The nanobody covers a hydrophobic pocket on a peptidyl-prolyl cis-trans isomerase, along with the pocket's polar rim and a neighbouring patch of β-strands.

Target sequence: MTITENSAVSFHYRLTDDQGQEIDSSAGQDPLAYLHGAGNIIPGLEKALEGKSAGDQMIVEVSAEEGYGPVQAELIQEVPRSSFQGVESIEVGMQFEAQTGQGGAVPVTVTLVTDETVTVDGNHPLAGKDLNFDVTIADVREATAEELEHGHIHGPGGHNH

Starting nanobody: QVQLQESGGGLVQAGGSLRLSCTTSGFTFSIFPLSWFRQAPGEEREFVGAIRGYPGKIDYADSVEGRFTISRDNAKNTFYLQMNSLKTEDTAVYYCARGHPIMKYPGVESSYNVWGQGTQVTVSS

Backbone model:
């Protein structure tokens, strides 16, 4: 059975950057399961898995543009340290909600702290990165009518209905 | 090895509050989408809220918006759910879940394959 629209697909992967540094892996975990054709995974990877079968192995290269997009400089802001009144300690890696001018809340991560300023970054951690995947297809089946109706599949450890 | 462990569940009267914690280990906490789900007896697992990857956003289910708040502490590798103004309808097992970086829309249950064992929340009238 080959991967087409409405396939329920599971696969193992090892994700690395362009220097071979591991970012994530499914090793030691259940395989990643998704409904093919539903936009559940990044488009560059979904496209590369079309037509593959269980047991297939491949290397997939995904550009930043087909991954998490380029770094958006407007999401990186330097703010006065006084803006953090009531916070006893501000450290790199802390995450706060930032209010946008449009009334939404977005997560921002502290990337630099000085005596006078704090730099916060609203970009996804993988923005601007070209990604490399080493993929092994674990299983391919037709999605059930219930899975298609809900737009997702039940994972390998999911419940029967 | 990757692990998620929920705690902080219990019995609470309607109108009360609880804070759930999800302690994590075995992965770089800051790069992963994280979500809370819940499951009442005889029902499907239901989305509660998430820190989404792309676009970056904190989302809540309509049923909990304004009452529940997600937060996290990267120094402690801990993800929180603050539940206020609890209702009997909030009675469920609450699960912490970790998605993968490649899941661009992590509000979908199938985007998560690492789950905690769950913690019971019971809201009495």
């Amino acid at each position: 059975m080959t991967i087409t629209e409405n396939s329920a697909v599971s696969f193992h992967y090892r994700l690395t950057d362009d220097q071979g540094q591991e970012i994530d892996s499914s090793a030691g975990q259940d395989p990643l399961a998704y409904l093919h054709g539903a936009g559940n995974i990044i488009p560059g990877l979904e496209k590369a898995l079309e037509g593959k079968s269980a047991g297939d192995q491949m290397i997939v290269e995904v550009s930043a543009e087909e991954g998490y997009g380029p770094v958006q400089a407007e999401l990186i802001q330097e703010v006065p340290r006084s803006s953090f009144q009531g916070v006893e300690s501000i450290e790199v890696g802390m995450q706060f909600e930032a209010q946008t001018g449009q009334g939404g809340a977005v997560p921002v991560t502290v990337t630099l702290v000085t005596d006078e300023t704090v730099t916060v970054d609203g970009n996804h951690p993988l923005a601007g990165k070209d990604l490399n995947f080493d993929v092994t297809i674990a299983d391919v089946r037709e999605a059930t009518a219930e899975e298609l109706e809900h737009g997702h599949i039940h994972g390998p450890g999911g419940h029967n209905h | 090895q990757v692990q998620l462990q929920e705690s902080g569940g219990g019995l609470v009267q309607a109108g009360g509050s609880l804070r759930l914690s999800c302690t994590t280990s075995g992965f770089t906490f800051s790069i992963f989408p994280l979500s809370w789900f819940r499951q009442a007896p005889g029902e499907e697992r239901e989305f509660v809220g998430a820190i989404r990857g792309y676009p970056g956003k904190i989302d809540y289910a309509d049923s909990v918006e304004g009452r529940f708040t997600i937060s996290r502490d990267n120094a402690k590798n801990t993800f929180y759910l603050q539940m206020n103004s609890l209702k009997t309808e909030d009675t469920a097992v609450y699960y912490c879940a970790r998605g993968h970086p490649i899941m661009k829309y992590p509000g979908v249950e199938s985007s998560y394959n690492v789950w905690g064992q769950g913690t019971q929340v019971t809201v009495s009238s």

Numbering is sequential along each chain, with no antibody scheme, and residues are the binder's unless assigned to the target. CDR3 places I102 among target F11, L32, I42 and F133. CDR1 lies by target I23 and D24, while CDR2 and the framework reach the strands carrying target Q95, E97 and P107. All structures and outcomes here come from computation, not measurement.

## Variant 1

P101W+K104W is predicted to be severely damaging. In the starting CDR3, P101 rests against target D24 and its backbone hydrogen-bonds to target Y68, while K104 grazes the rim. Two indoles may crowd the loop, but there is no reliable pose to inspect. The starting design remains the incumbent.

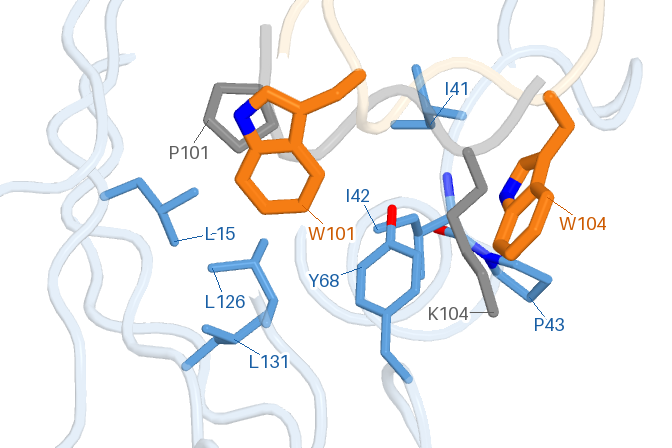
P101W+K104W, with old side chains gray, new ones orange and target residues, including I42 and Y68, blue. These views use one predicted model apiece and draw its polar contacts as dashes; the text follows the consensus of the predictions, so the two can differ.

## Variant 2

With H100K+I102K, the nanobody is predicted to bind far more weakly. H100 ordinarily hydrogen-bonds to target Y13, and I102 occupies the pocket. The variant cannot be placed confidently, plausibly because burying a lysine charge among hydrophobic residues is costly.

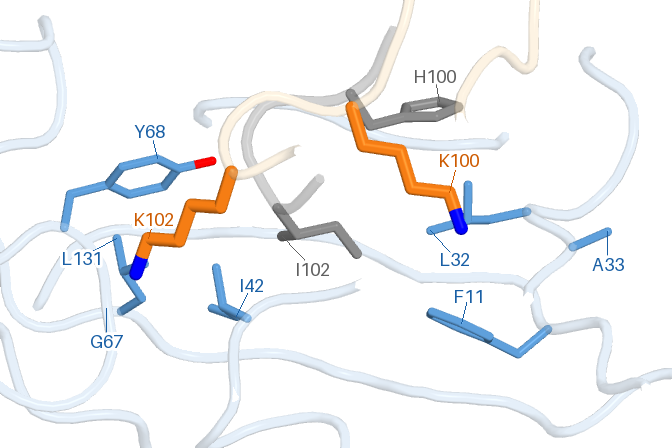
H100K+I102K laid onto the earlier pose, near target F11, L32 and I42.

## Variant 3

V108T+S110E is predicted to be advantageous and becomes the incumbent. Both CDR3 positions face the target's histidine-rich tail. T108 loosens valine's contact with target H152, whereas E110 reaches target G155, where serine only skimmed the tail. I58 also gains contacts with target A105 and V106. Neither substitution can be credited separately.

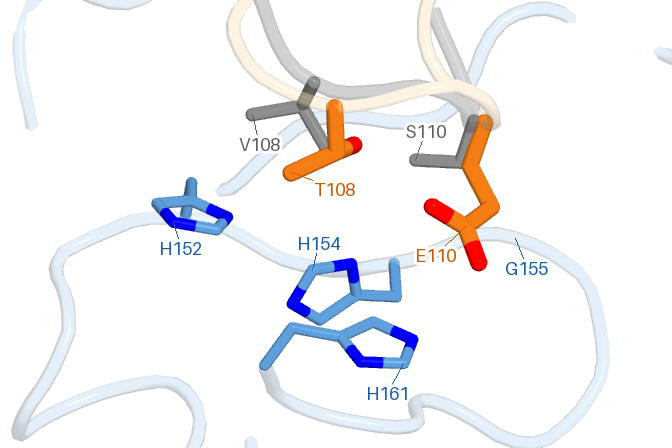
V108T+S110E near target H152, H154 and G155, with the old binder laid onto the new pose.

## Variant 4

M103I+K104Y is predicted to be harmful. In CDR3, I103 keeps methionine's contact with target L32. Y104 retains the incumbent's backbone hydrogen bond to target N40 and adds packing against target I41 and I42. These contacts do not explain the decline.

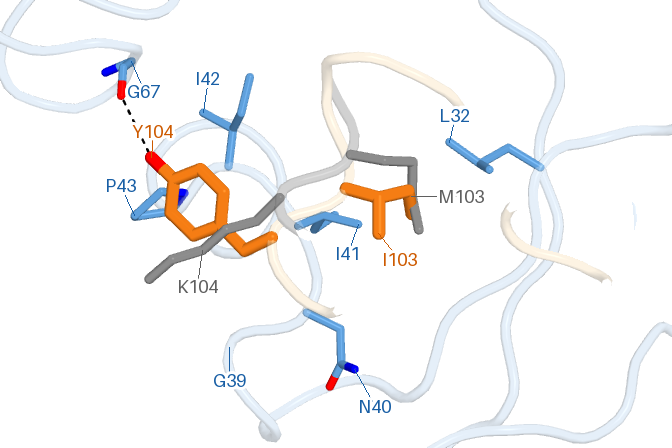
M103I+K104Y beside target L32, N40, I41 and I42.

## Variant 5

Weaker binding is predicted for G53P+Y105F. Proline in CDR2 loses glycine's backbone hydrogen bond to target H124, and neighbouring Y54 leaves target I42 and Y68 for other partners. Proline's restricted backbone may reshape the loop. In CDR3, either ring at position 105 only brushes target N40.

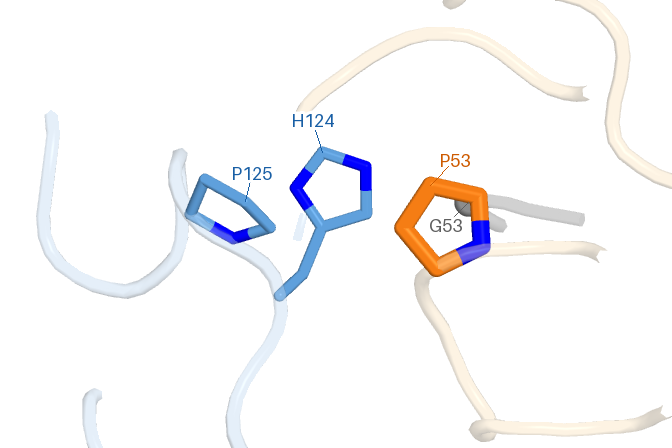
G53P beside target H124 and P125.

## Variant 6

I31M+I102F is predicted to be very harmful. In CDR1, M31 keeps target P125 but loses target I23 and L126. F102 touches more pocket residues than isoleucine, yet the backbone hydrogen bond to target I42 disappears and the pose shifts. The ring may fit only by displacing the loop.

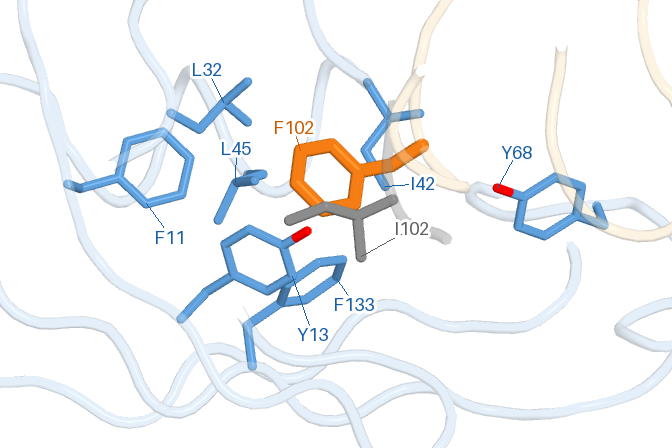
I102F among target F11, Y13, I42, L45 and F133.

## Variant 7

The prediction for I58R+H100V is much weaker binding. In the incumbent's CDR2, I58 lies against target E97 and A105 through P107, with a backbone hydrogen bond to target A105. Arginine may suit that largely nonpolar patch poorly, and valine cannot reproduce H100's bond to target Y13. No dependable pose emerges to test either idea.

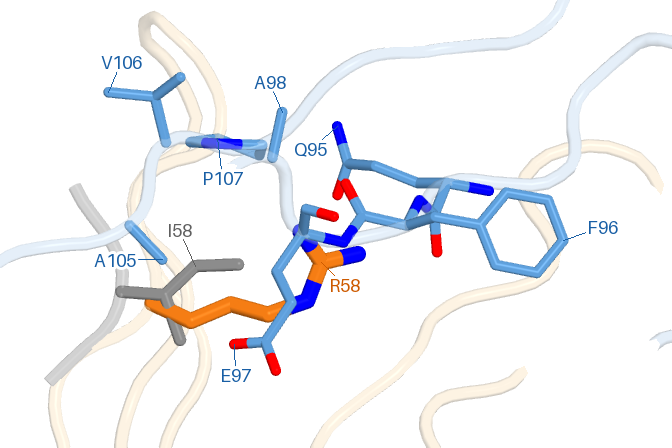
I58R laid onto the earlier pose, near target E97, A105 and P107.

## Variant 8

I58W+E110Q is predicted to be damaging. W58 reaches target Q95 but gives up target A105 and V106, including the backbone bond, suggesting that the indole is too large to sit closely. Q110 merely skims the tail where glutamate rested on target G155.

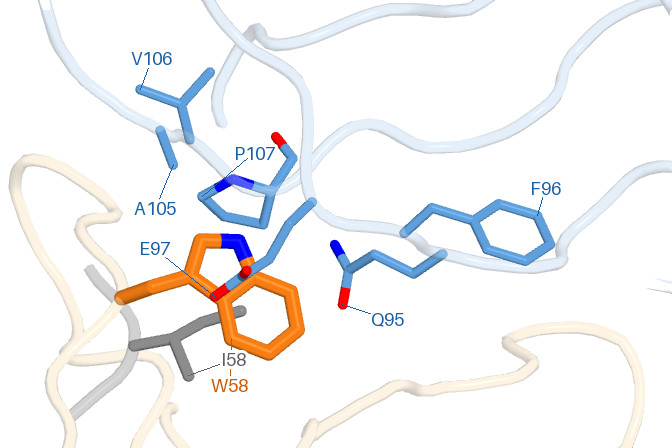
I58W beside target Q95, E97, A105 and P107.

## Variant 9

I58A+N113Y is predicted to bind far more weakly. Alanine removes most of the side chain that covers the target strands, while tyrosine replaces a CDR3 asparagine hydrogen-bonded to target Q29. The resulting pose is too uncertain to assign new contacts.

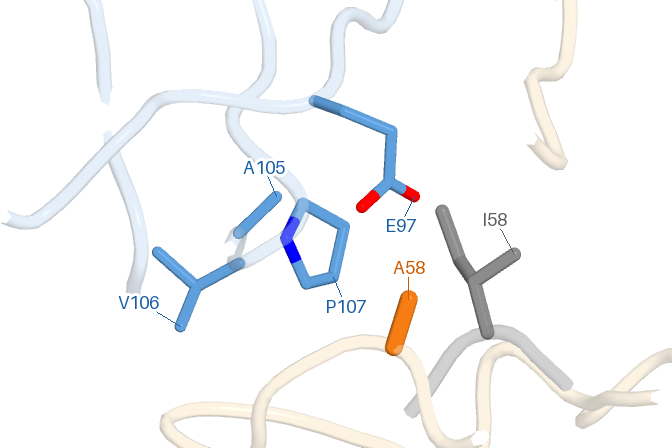
I58A with target E97, A105, V106 and P107.

## Variant 10

F32R+N113Y is predicted to be harmful. In CDR1, R32 exchanges aromatic packing on target D24 for a salt bridge, and Y113 touches target Q29 without the former hydrogen bond. A salt bridge need not repay the cost of desolvating its charges. Since Y113 permits a defined pose here, I58A may have been the greater problem in the previous variant.

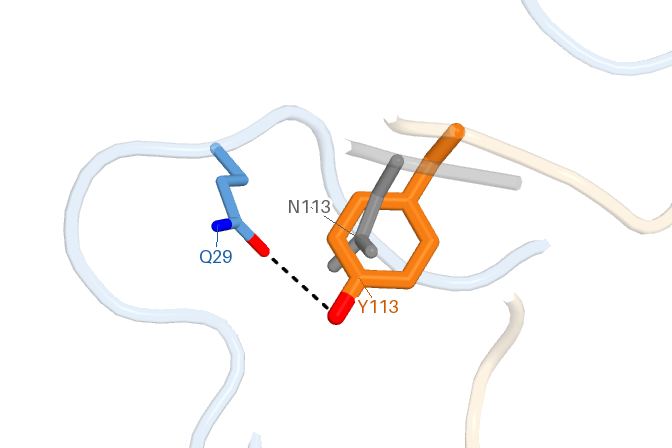
N113Y beside target Q29.

## Variant 11

Tighter binding is predicted for F32Y+K57S, which becomes the incumbent. Y32 preserves the ring's packing on target D24 and adds a hydrogen bond, a natural pairing of hydroxyl and carboxylate. In CDR2, S57 stays as peripheral to the target strands as lysine was. Tyrosine offers the clearer explanation, though it is not tested alone, and the gain comes despite D73 approaching the like-charged target E91.

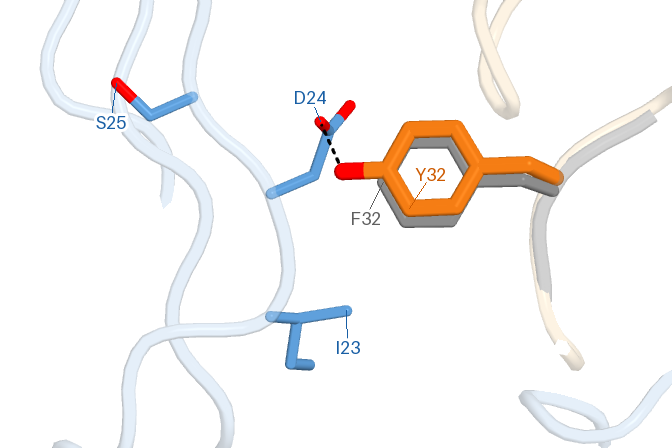
F32Y beside target I23, D24 and S25.

## Variant 12

P101L+I102Y is predicted to be damaging. Both positions lose their backbone bonds to target Y68, and L101 makes only glancing contacts. Y102 lies along target G39 through I42, away from the aromatic lining that isoleucine reached. The pose shifts, suggesting that the pocket does not readily accept tyrosine.

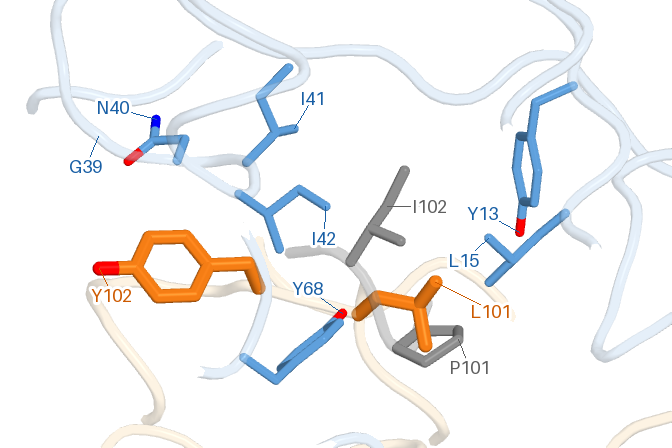
P101L+I102Y near target Y13, N40, I42 and Y68.

## Variant 13

G53T+P101H is predicted to be helpful, and both substitutions pass into the incumbent. H101 keeps the backbone bond to target Y68 and adds side-chain hydrogen bonds to target D24 and Y68, which proline cannot make. T53, like the glycine it replaces, hardly engages target H124. CDR1 gains contacts with target I23 and D24, while I102 loses target F11. Histidine's polar contacts plausibly contribute, although the pair is not separated.

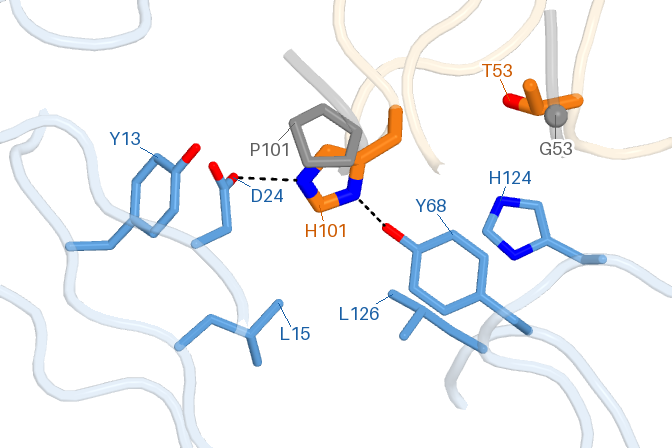
G53T+P101H with target D24, Y68 and H124.

## Variant 14

With H101M+K104T, binding is predicted to weaken. M101 packs against target L15, I23, D24 and Y68 but forfeits histidine's side-chain hydrogen bonds. T104 keeps the backbone bond to target N40 and adds a bond to target G39. These gains apparently fail to offset the losses, which include the recent CDR1 contacts.

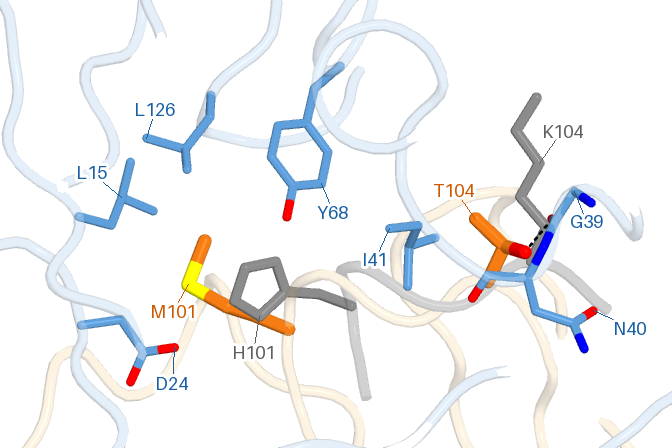
H101M+K104T near target D24, G39, N40 and Y68.

## Variant 15

G56F+H100L is predicted to be harmful. Where glycine made little contact, F56 in CDR2 spreads over target P107 and G122 through P125, but I58 loses its backbone bond to target A105. L100 keeps target L32 and loses target Y13. Extra nonpolar contact seems a poor exchange for those hydrogen bonds.

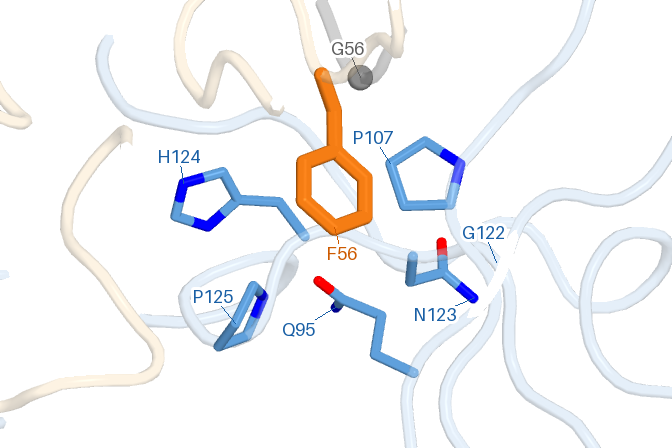
G56F beside target P107, N123, H124 and P125.

## Variant 16

A strongly damaging effect is predicted for I31F+Y32K. F31 touches target I23 and P125, losing isoleucine's contacts with target D24 and L126. K32 forms a salt bridge to target D24, replacing a tyrosine that now hydrogen-bonds to both target Y13 and D24. As with arginine, opposite charge appears insufficient here.

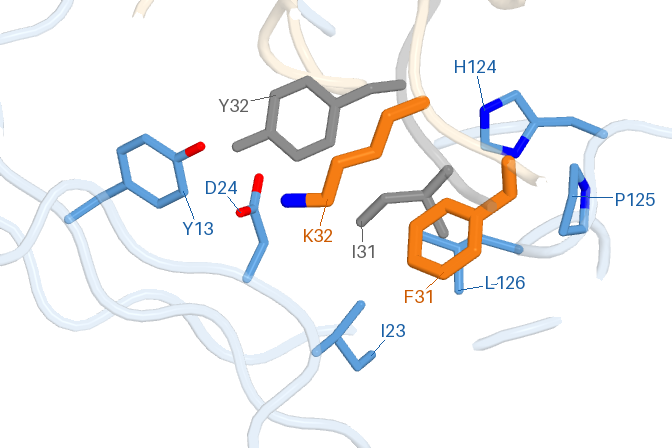
I31F+Y32K near target Y13, D24, P125 and L126.

## Variant 17

Y32H+I58F is predicted to bind more weakly. The shorter H32 scarcely reaches target D24 and loses tyrosine's hydrogen bonds. F58 retains isoleucine's partners, including the backbone bond to target A105, so the contacts point toward position 32 without proving it responsible.

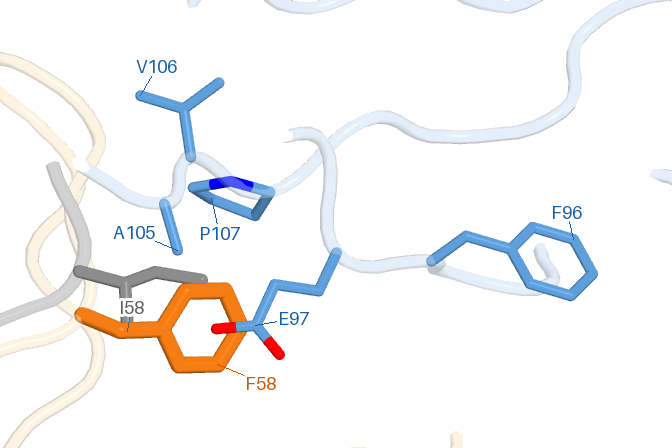
I58F against target E97, A105, V106 and P107.

## Variant 18

M103F+E110H is predicted to be tolerated, with essentially no change, and the incumbent stays. F103 keeps target L32 and Y34 while trading target N40 for I41. H110 rests on target H152 in place of glutamate's hydrogen bond to target H154. Both sites may be permissive, or the effects may cancel.

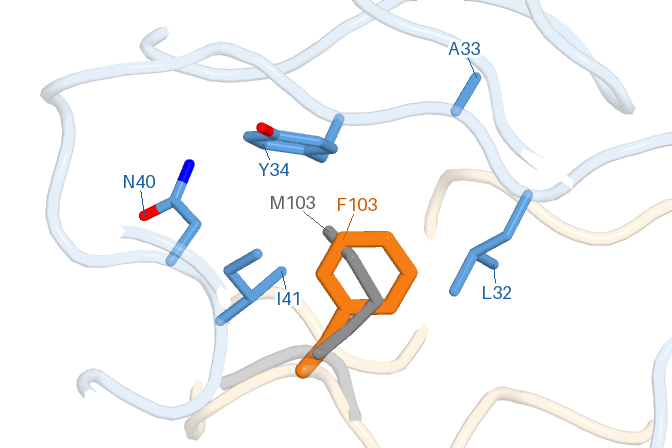
M103F beside target L32, Y34, N40 and I41.

## The resulting design

The best design is variant 13, carrying F32Y+G53T+K57S+P101H+V108T+S110E. It is predicted to bind much more tightly than the starting nanobody, with a confidently modelled interface.

Final sequence: QVQLQESGGGLVQAGGSLRLSCTTSGFTFSIYPLSWFRQAPGEEREFVGAIRTYPGSIDYADSVEGRFTISRDNAKNTFYLQMNSLKTEDTAVYYCARGHHIMKYPGTEESYNVWGQGTQVTVSS

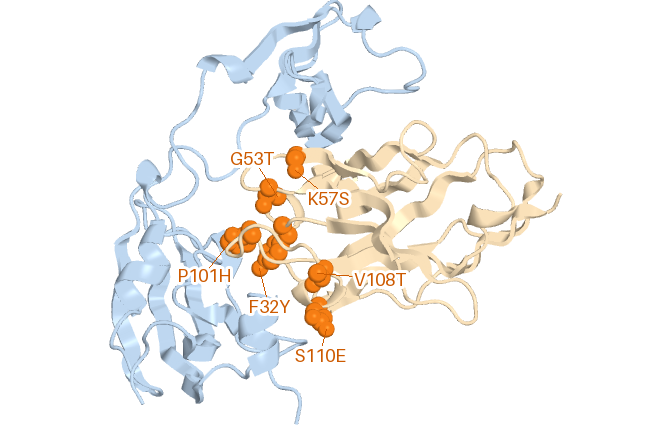
The final complex, with the target pale blue, the binder pale orange and side chains that differ from the start as orange spheres.

## What this target wants

The predictions favor a compact hydrophobe in the pocket, flanked by hydrogen-bonding rings. Isoleucine at 102 reaches target Y13, L32 and F133 while pairing with the backbone of target I42. Histidines at 100 and 101 and tyrosine at 32 engage the polar groups of target Y13, D24 and Y68.

Farther out, the favored designs keep isoleucine at 31 against target P125 and L126, and at 58 against the strands. Framework Y60, R72 and N74 also hydrogen-bond to those strands, though they are never varied. Positions 103 and 110 appear to allow some latitude.

Because every substitution comes paired, individual preferences remain inferences. Still, the predictions argue against aromatics or lysine at 102, positive charge at 32, proline at 53, and replacing H100 or I58. Above all, they disfavor added bulk that buys contact at the expense of existing hydrogen bonds.